# Nanobody mutations against a Rickettsia AsnC/Lrp domain protein

The target is a transcription regulator AsnC/Lrp ligand binding domain-containing protein from Rickettsia, possibly just one domain of it.

Target sequence: MKKKENEQIYKTAFQGLSYIVIRFKKIDFDIILPFIKKFINLDKSCVHIYTDSFLVNIAIMIPELREKVIPFLKKTKSPYLKEIQALNH

Starting nanobody, numbered sequentially rather than by an antibody scheme: DVQLVESGGGLVNPGGSLRLSCAASGRTSGRGPAGWFRQAPGKEREFVVAINWIGKTRDAVSLEGRFTISRDNAKNTVYLQINSLRPEDTAVYYCASYGMVTDEISPSEGYYDYWGQGTLVTVSS

Here is the predicted structure of the unmutated complex.
Amino acid sequence: MKKKENEQIYKTAFQGLSYIVIRFKKIDFDIILPFIKKFINLDKSCVHIYTDSFLVNIAIMIPELREKVIPFLKKTKSPYLKEIQALNH
Amino acid sequence: DVQLVESGGGLVNPGGSLRLSCAASGRTSGRGPAGWFRQAPGKEREFVVAINWIGKTRDAVSLEGRFTISRDNAKNTVYLQINSLRPEDTAVYYCASYGMVTDEISPSEGYYDYWGQGTLVTVSS
Repeated sequence: MKKKENEQIYKTAFQGLSYIVIRFKKIDFDIILPFIKKFINLDKSCVHIYTDSFLVNIAIMIPELREKVIPFLKKTKSPYLKEIQALNH
Repeated sequence: DVQLVESGGGLVNPGGSLRLSCAASGRTSGRGPAGWFRQAPGKEREFVVAINWIGKTRDAVSLEGRFTISRDNAKNTVYLQINSLRPEDTAVYYCASYGMVTDEISPSEGYYDYWGQGTLVTVSS
């Protein structure tokens, strides 16, 4: 049960943080950065999807963080990478 | 907050076709998964089809491909093409959207944050 419960906890955490980003258009990137680095290299299944979604929502909602997020979207091989890069130009 | 406005409902003959539109307006995004539910008289609201921002779709298996979804991201509008209409397709059709960008598309109505008022489709018998 540990692995499945951990995935659900991670899903809930990233969804909650994404909602905060969407609602308030703010996040302390320095505080979340160690969290992102920890999870970006985990299993490419469910955790990868939630980490990618969180990063994408930051890049959309907080333009000043977009350039900081793009290297991580490359690492996750985000299906949204092209659309996010287009927002810069 | 996001406002969703459906249009395109009406009375159609069996075998006909109809195109519904859902225009999103209001605060930010509108880039989350969006789609359609329907509620026939006396029945629970049921999932029809949804599409995410990059064009990935999920549909209810029972509808056998008669329902095609598309989206125009520049207009923040989602479309539902309904072909080969049958009397059992008579229902109020609701547009729904999720508040954040994600690749996951859920058929559960509790997943969706924003809802339109609905547009009535009537297929004569």

Nothing here is measured in a lab; every structure and every effect is a computational prediction.

## Design 1: W53->L

Binder W53, in CDR2, lies against target Y80 and E83. Changing it to leucine is predicted to be beneficial, and this becomes the parent sequence.

L53 keeps both contacts. Elsewhere in the binder, framework N73 gains a hydrogen bond to target E83 and D103 meets target I49, while the V101 backbone loses its hydrogen bond to target S53. The smaller hydrophobic side chain may let the nanobody settle closer to E83.

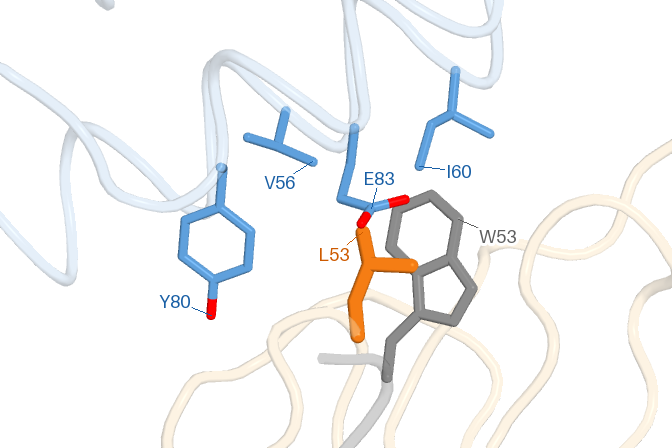
W53->L near target V56, I60, Y80 and E83, with the old side chain gray, the new one orange and target residues blue. In every panel, a dashed line is a polar contact in that particular model; the text goes by what most predictions agree on, which may be fewer bonds.

## Design 2: E104->D

In the binder's CDR3, E104 forms a salt bridge with target K11. The predicted effect of shortening it to aspartate is neutral, so the parent sequence stays.

D104 holds the salt bridge and also rests against K11. Either acid seems able to reach the flexible lysine.

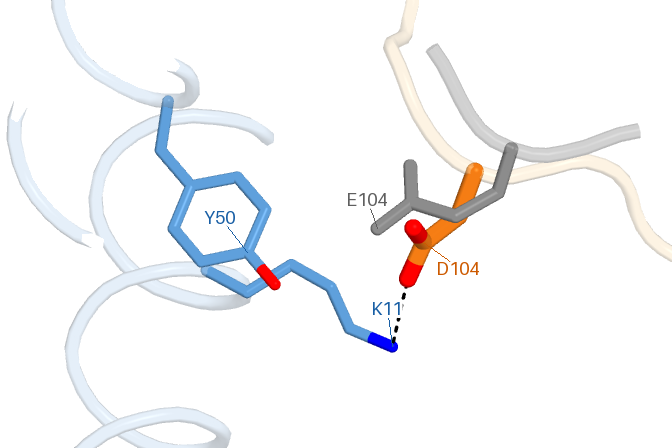
E104->D beside target K11 and Y50.

## Design 3: Y98->A/G99->I/E104->D

All three mutations fall in CDR3, where Y98 grazes target Y19, G99 grazes target I22, and E104 pairs with target K11. The design outperforms the parent sequence in silico and replaces it, carrying these mutations forward with L53.

A98 has no lasting target contact, I99 packs against I22, and D104 keeps the salt bridge. Since E104->D is neutral alone, the gain probably comes from the other two. Isoleucine offers I22 a hydrophobic surface that glycine lacks, but its contribution cannot be separated from that of A98.

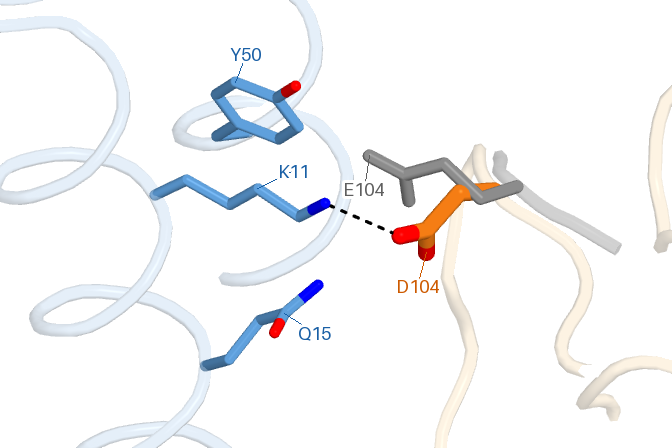
E104->D with target K11, Q15 and Y50.

## Design 4: L53->P/V101->S/D104->Y

Binder L53 touches target Y80 and E83, and D104 pairs with target K11. V101, in CDR3, sits against target V56, N57 and Y80, its backbone hydrogen-bonded to N57. The modelled interaction gets much weaker, and the design is dropped.

No reliable pose emerges. Proline constrains the CDR2 backbone, serine gives up hydrophobic surface, and tyrosine cannot form the salt bridge; any of these could be responsible.

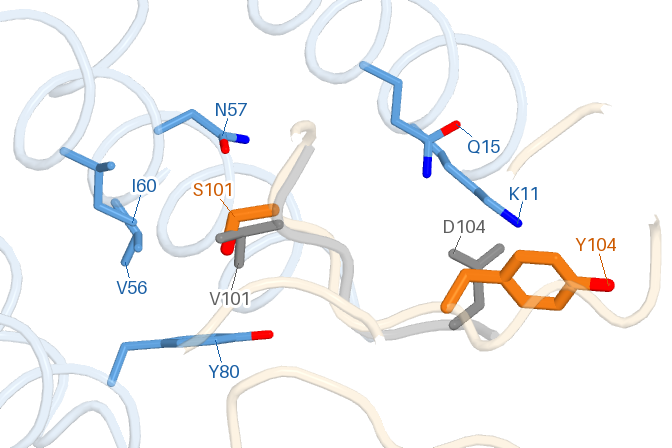
V101->S and D104->Y laid onto the parent sequence's pose, near target K11, V56, N57 and Y80.

## Design 5: I99->W

Binder I99 contacts target I22. With tryptophan in its place, the nanobody is predicted to bind far worse, and isoleucine stays.

W99 still touches I22, so the contacts alone do not explain the drop. The broad, rigid indole may be too bulky for this spot.

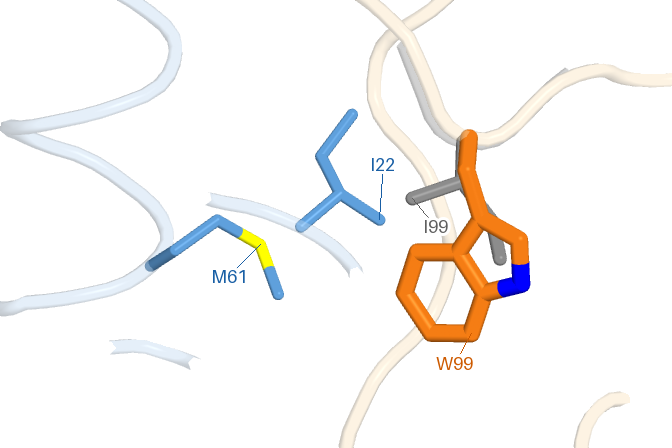
I99->W next to target I22 and M61.

## Design 6: S106->N

CDR3 residue S106 makes no consistent contact with the target. Asparagine is predicted to be neutral and is not carried forward.

N106 also stays clear of the target, which probably explains why one small polar residue serves as well as another.

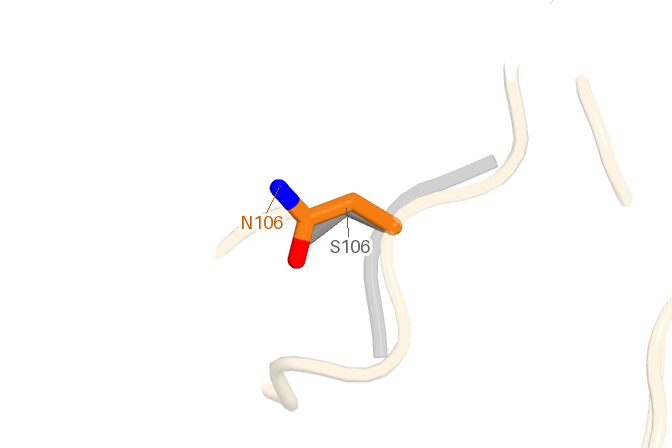
S106->N, with no target residue close enough to draw.

## Design 7: L53->R/V101->I/D104->S

Binder L53 rests on target Y80 and E83, V101 on target V56, N57 and Y80, and D104 bridges to target K11. The predicted effect is strongly negative, leaving the parent sequence in place.

The complex cannot be modelled with confidence. Arginine could in principle pair with E83, but serine removes the charge facing K11 and isoleucine adds bulk at 101. Their effects are not separable.

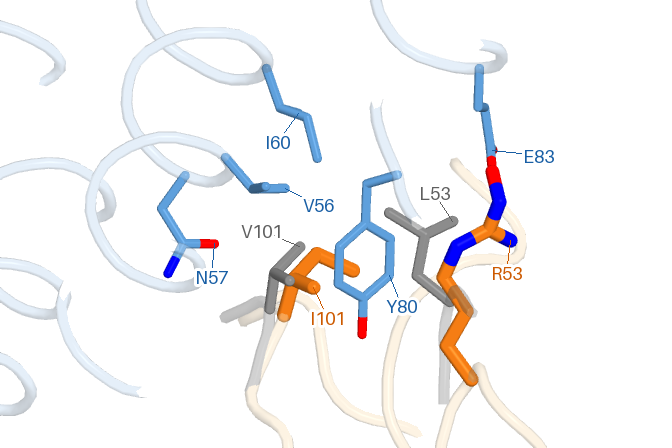
V101->I and L53->R among target V56, N57, I60, Y80 and E83.

## Design 8: I99->L/T102->S/D103->L

Along CDR3, I99 meets target I22, T102 brushes target Q15, S53 and Y80, and D103 lies against target I49. This combination underperforms badly in silico and is set aside.

L99 and L103 keep the same partners, while S102 brushes only S53 and Y80. The unmutated binder residue M100 loses its packing against target Y19. The mutations may together shift the loop, outweighing any benefit of a hydrophobic partner for I49.

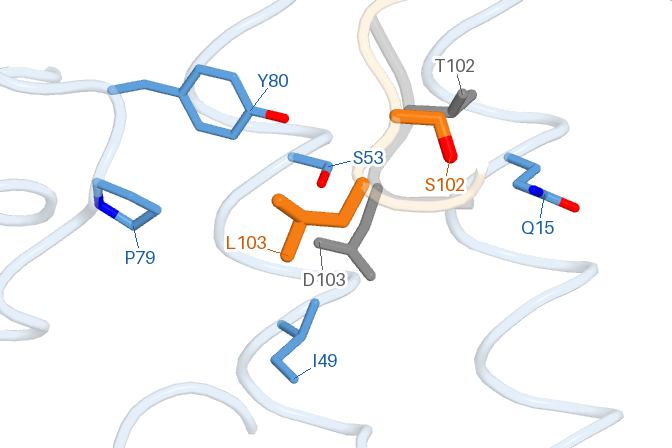
D103->L and T102->S near target Q15, I49, S53 and Y80.

## Design 9: V101->L

Binder V101 nestles against target V56, N57 and Y80 and makes a backbone hydrogen bond to N57. Leucine is predicted to be highly deleterious, so valine remains.

One added carbon and a moved branch point leave no trustworthy pose. Both residues are hydrophobic, which suggests that the site selects for valine's compact shape.

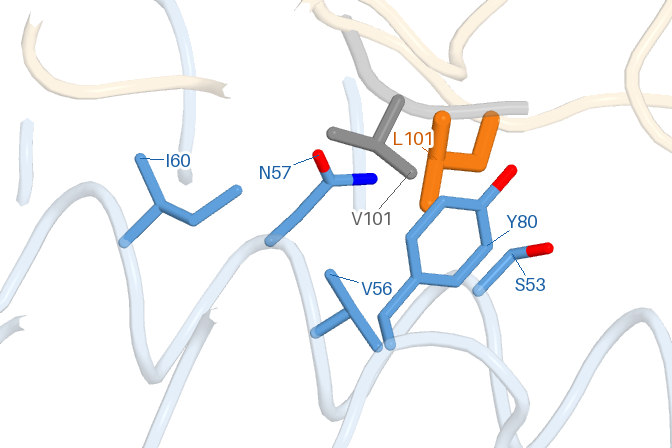
V101->L surrounded by target S53, V56, N57, I60 and Y80.

## Design 10: R31->S/M100->F/Y111->R

CDR1 residue R31 lies on target I60 and L87. In CDR3, M100 contacts target Q15, S18, Y19 and I22, and Y111 skims target Y19. The variant is predicted to bind much worse and is not kept.

Its placement on the target is uncertain. Serine lacks arginine's long aliphatic stem, phenylalanine is stiffer than methionine, and R111 adds a positive charge, but no single cause can be assigned.

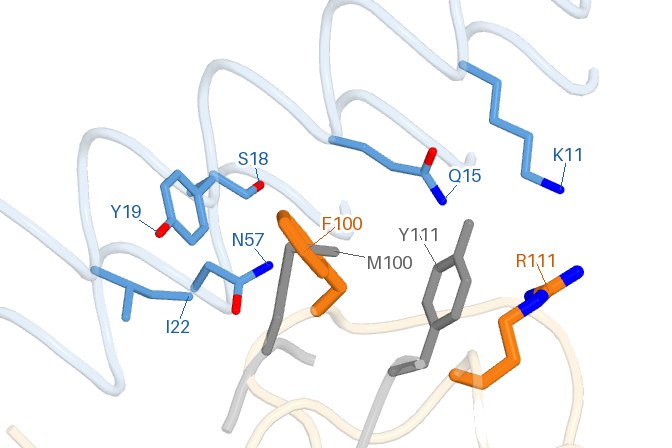
M100->F and Y111->R near target K11, Q15, S18, Y19 and I22.

## Design 11: L53->H/I99->V/V101->N

These binder positions are all aliphatic: L53 faces target Y80 and E83, I99 faces target I22, and V101 faces target V56, N57 and Y80. The modelled interaction weakens sharply, and the parent sequence stands.

There is no dependable pose to inspect. Two side chains become polar and the third shrinks, so lost hydrophobic packing is a plausible cause.

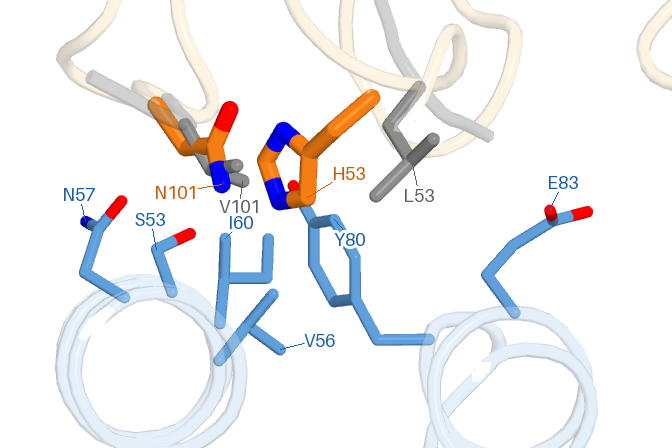
V101->N and L53->H laid onto the parent sequence's pose, beside target V56, N57, Y80 and E83.

## Design 12: L53->W/I99->E/S108->G

Binder L53 touches target Y80 and E83, I99 touches target I22, and CDR3 residue S108 has no stable partner on the target. The predicted effect is negative, and the design is discarded.

W53 and E99 retain those contacts, and binder D104 now also rests against target K11. The hydrogen bond from binder N73 to target E83 disappears, mirroring design 1 and suggesting that tryptophan disfavors it. Placing a charge beside hydrophobic I22 may add to the cost.

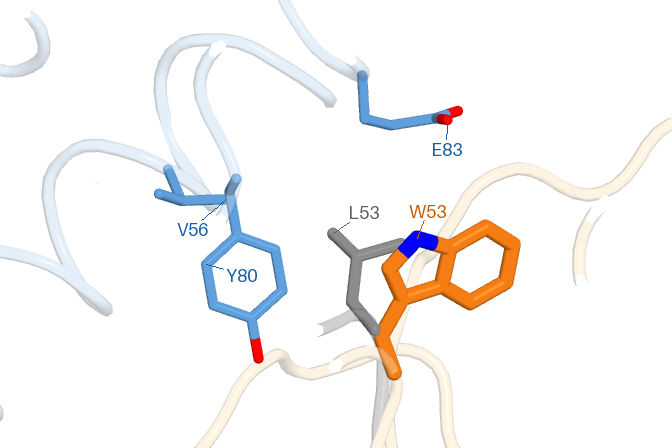
L53->W against target V56, Y80 and E83.

## Design 13: I54->A/I99->E/M100->R

CDR2 residue I54 sits on target P79 and Y80. Binder I99 meets target I22, and M100 spans target Q15, S18, Y19 and I22. The design falls far below the parent sequence in silico and goes no further.

Each position keeps its partners, and R100 even adds a hydrogen bond to Y19. Contacts therefore miss the cause, which may be the cost of partly burying charges near I22, or alanine's smaller surface.

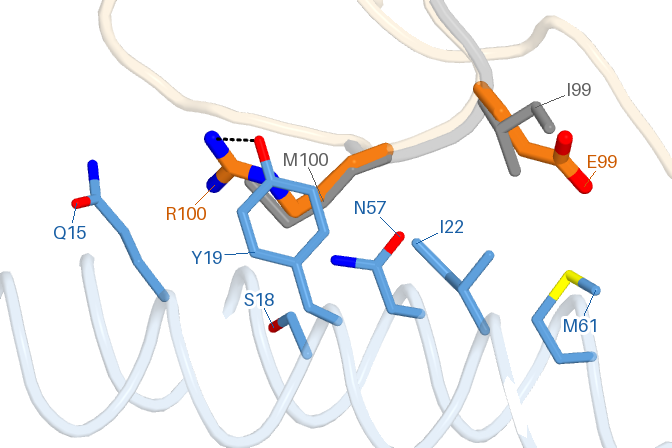
M100->R and I99->E with target Q15, S18, Y19, I22 and M61.

## Design 14: R31->V/I54->V/M100->W

Binder R31 contacts target I60 and L87, I54 contacts target P79 and Y80, and M100 lies along target Q15, S18, Y19 and I22. Together the mutations are predicted to be severely deleterious, and none is retained.

No convincing pose results. Tryptophan may crowd the target helix, or the shorter valines may leave gaps.

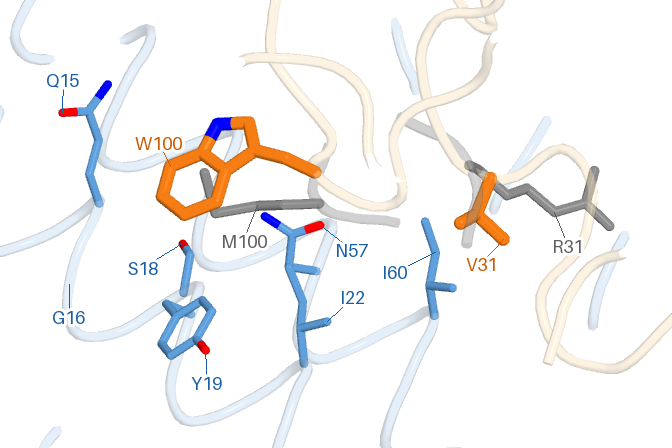
M100->W and R31->V near target Q15, S18, Y19, I22 and I60.

## Design 15: I54->F/V101->W/T102->S

Binder I54 leans on target P79 and Y80, V101 packs with target V56, N57 and Y80, and T102 lightly touches target Q15, S53 and Y80. Predicted binding is far worse, so the parent sequence is unchanged.

The binding geometry is unresolved. Given that even leucine fares poorly at 101, tryptophan is a likely culprit, although the other mutations may contribute.

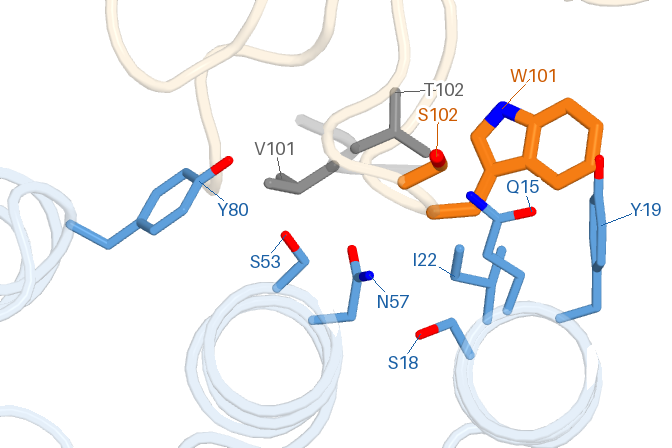
V101->W and T102->S laid onto the parent sequence's pose, near target Q15, S53, N57 and Y80.

## Design 16: M100->I

Binder M100 reaches target Q15, S18, Y19 and I22. With isoleucine, the modelled interaction becomes much weaker, and methionine is kept.

I100 touches the same residues, so contacts give no explanation. An unbranched, flexible methionine probably follows this helical surface better than a beta-branched side chain.

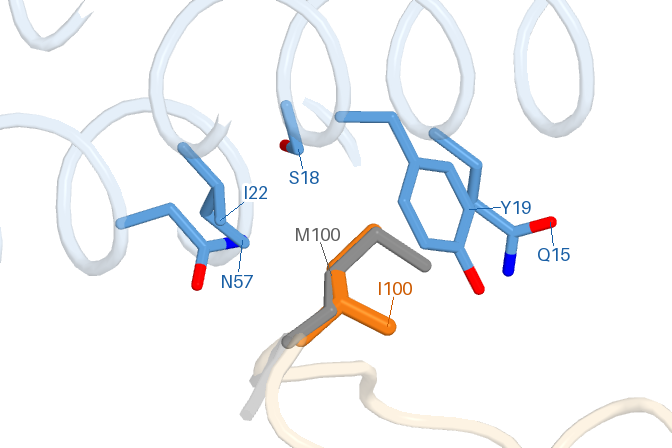
M100->I beside target Q15, S18, Y19, I22 and N57.

## The resulting nanobody and what the target wants

The best is design 3, which carries W53->L/Y98->A/G99->I/E104->D. It far outperforms the starting nanobody in silico, though its predicted interface is only moderately confident.

Final sequence: DVQLVESGGGLVNPGGSLRLSCAASGRTSGRGPAGWFRQAPGKEREFVVAINLIGKTRDAVSLEGRFTISRDNAKNTVYLQINSLRPEDTAVYYCASAIMVTDDISPSEGYYDYWGQGTLVTVSS

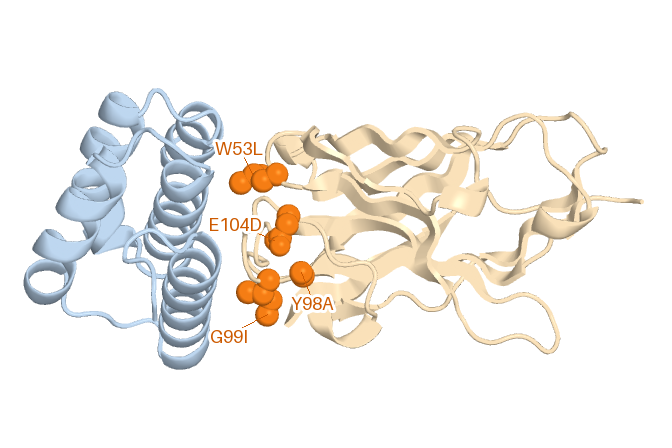
The whole final complex, with the target pale blue, the binder pale orange and side chains that differ from the start as orange spheres.

The predictions favor a closely fitted, hydrophobic CDR3 core: binder I99 against target I22, flexible M100 along target Q15, S18, Y19 and I22, and compact V101 against target V56, N57 and Y80, with a backbone hydrogen bond to N57.

Around that core, they favor leucine over tryptophan at binder position 53, facing target Y80 and E83, with binder N73 hydrogen-bonded to E83. Either acid at 104 suits target K11. Binder R31 on target I60 and L87, I54 on target P79 and Y80, and D103 on target I49 complete the interface, though none is tested alone.

The clearest things to avoid are tryptophan at 99, isoleucine at 100 and leucine at 101, each strongly unfavorable by itself. Polar or charged replacements in this core also fare poorly, but appear only in combinations. In these models, the target wants the right side-chain shape as well as hydrophobicity.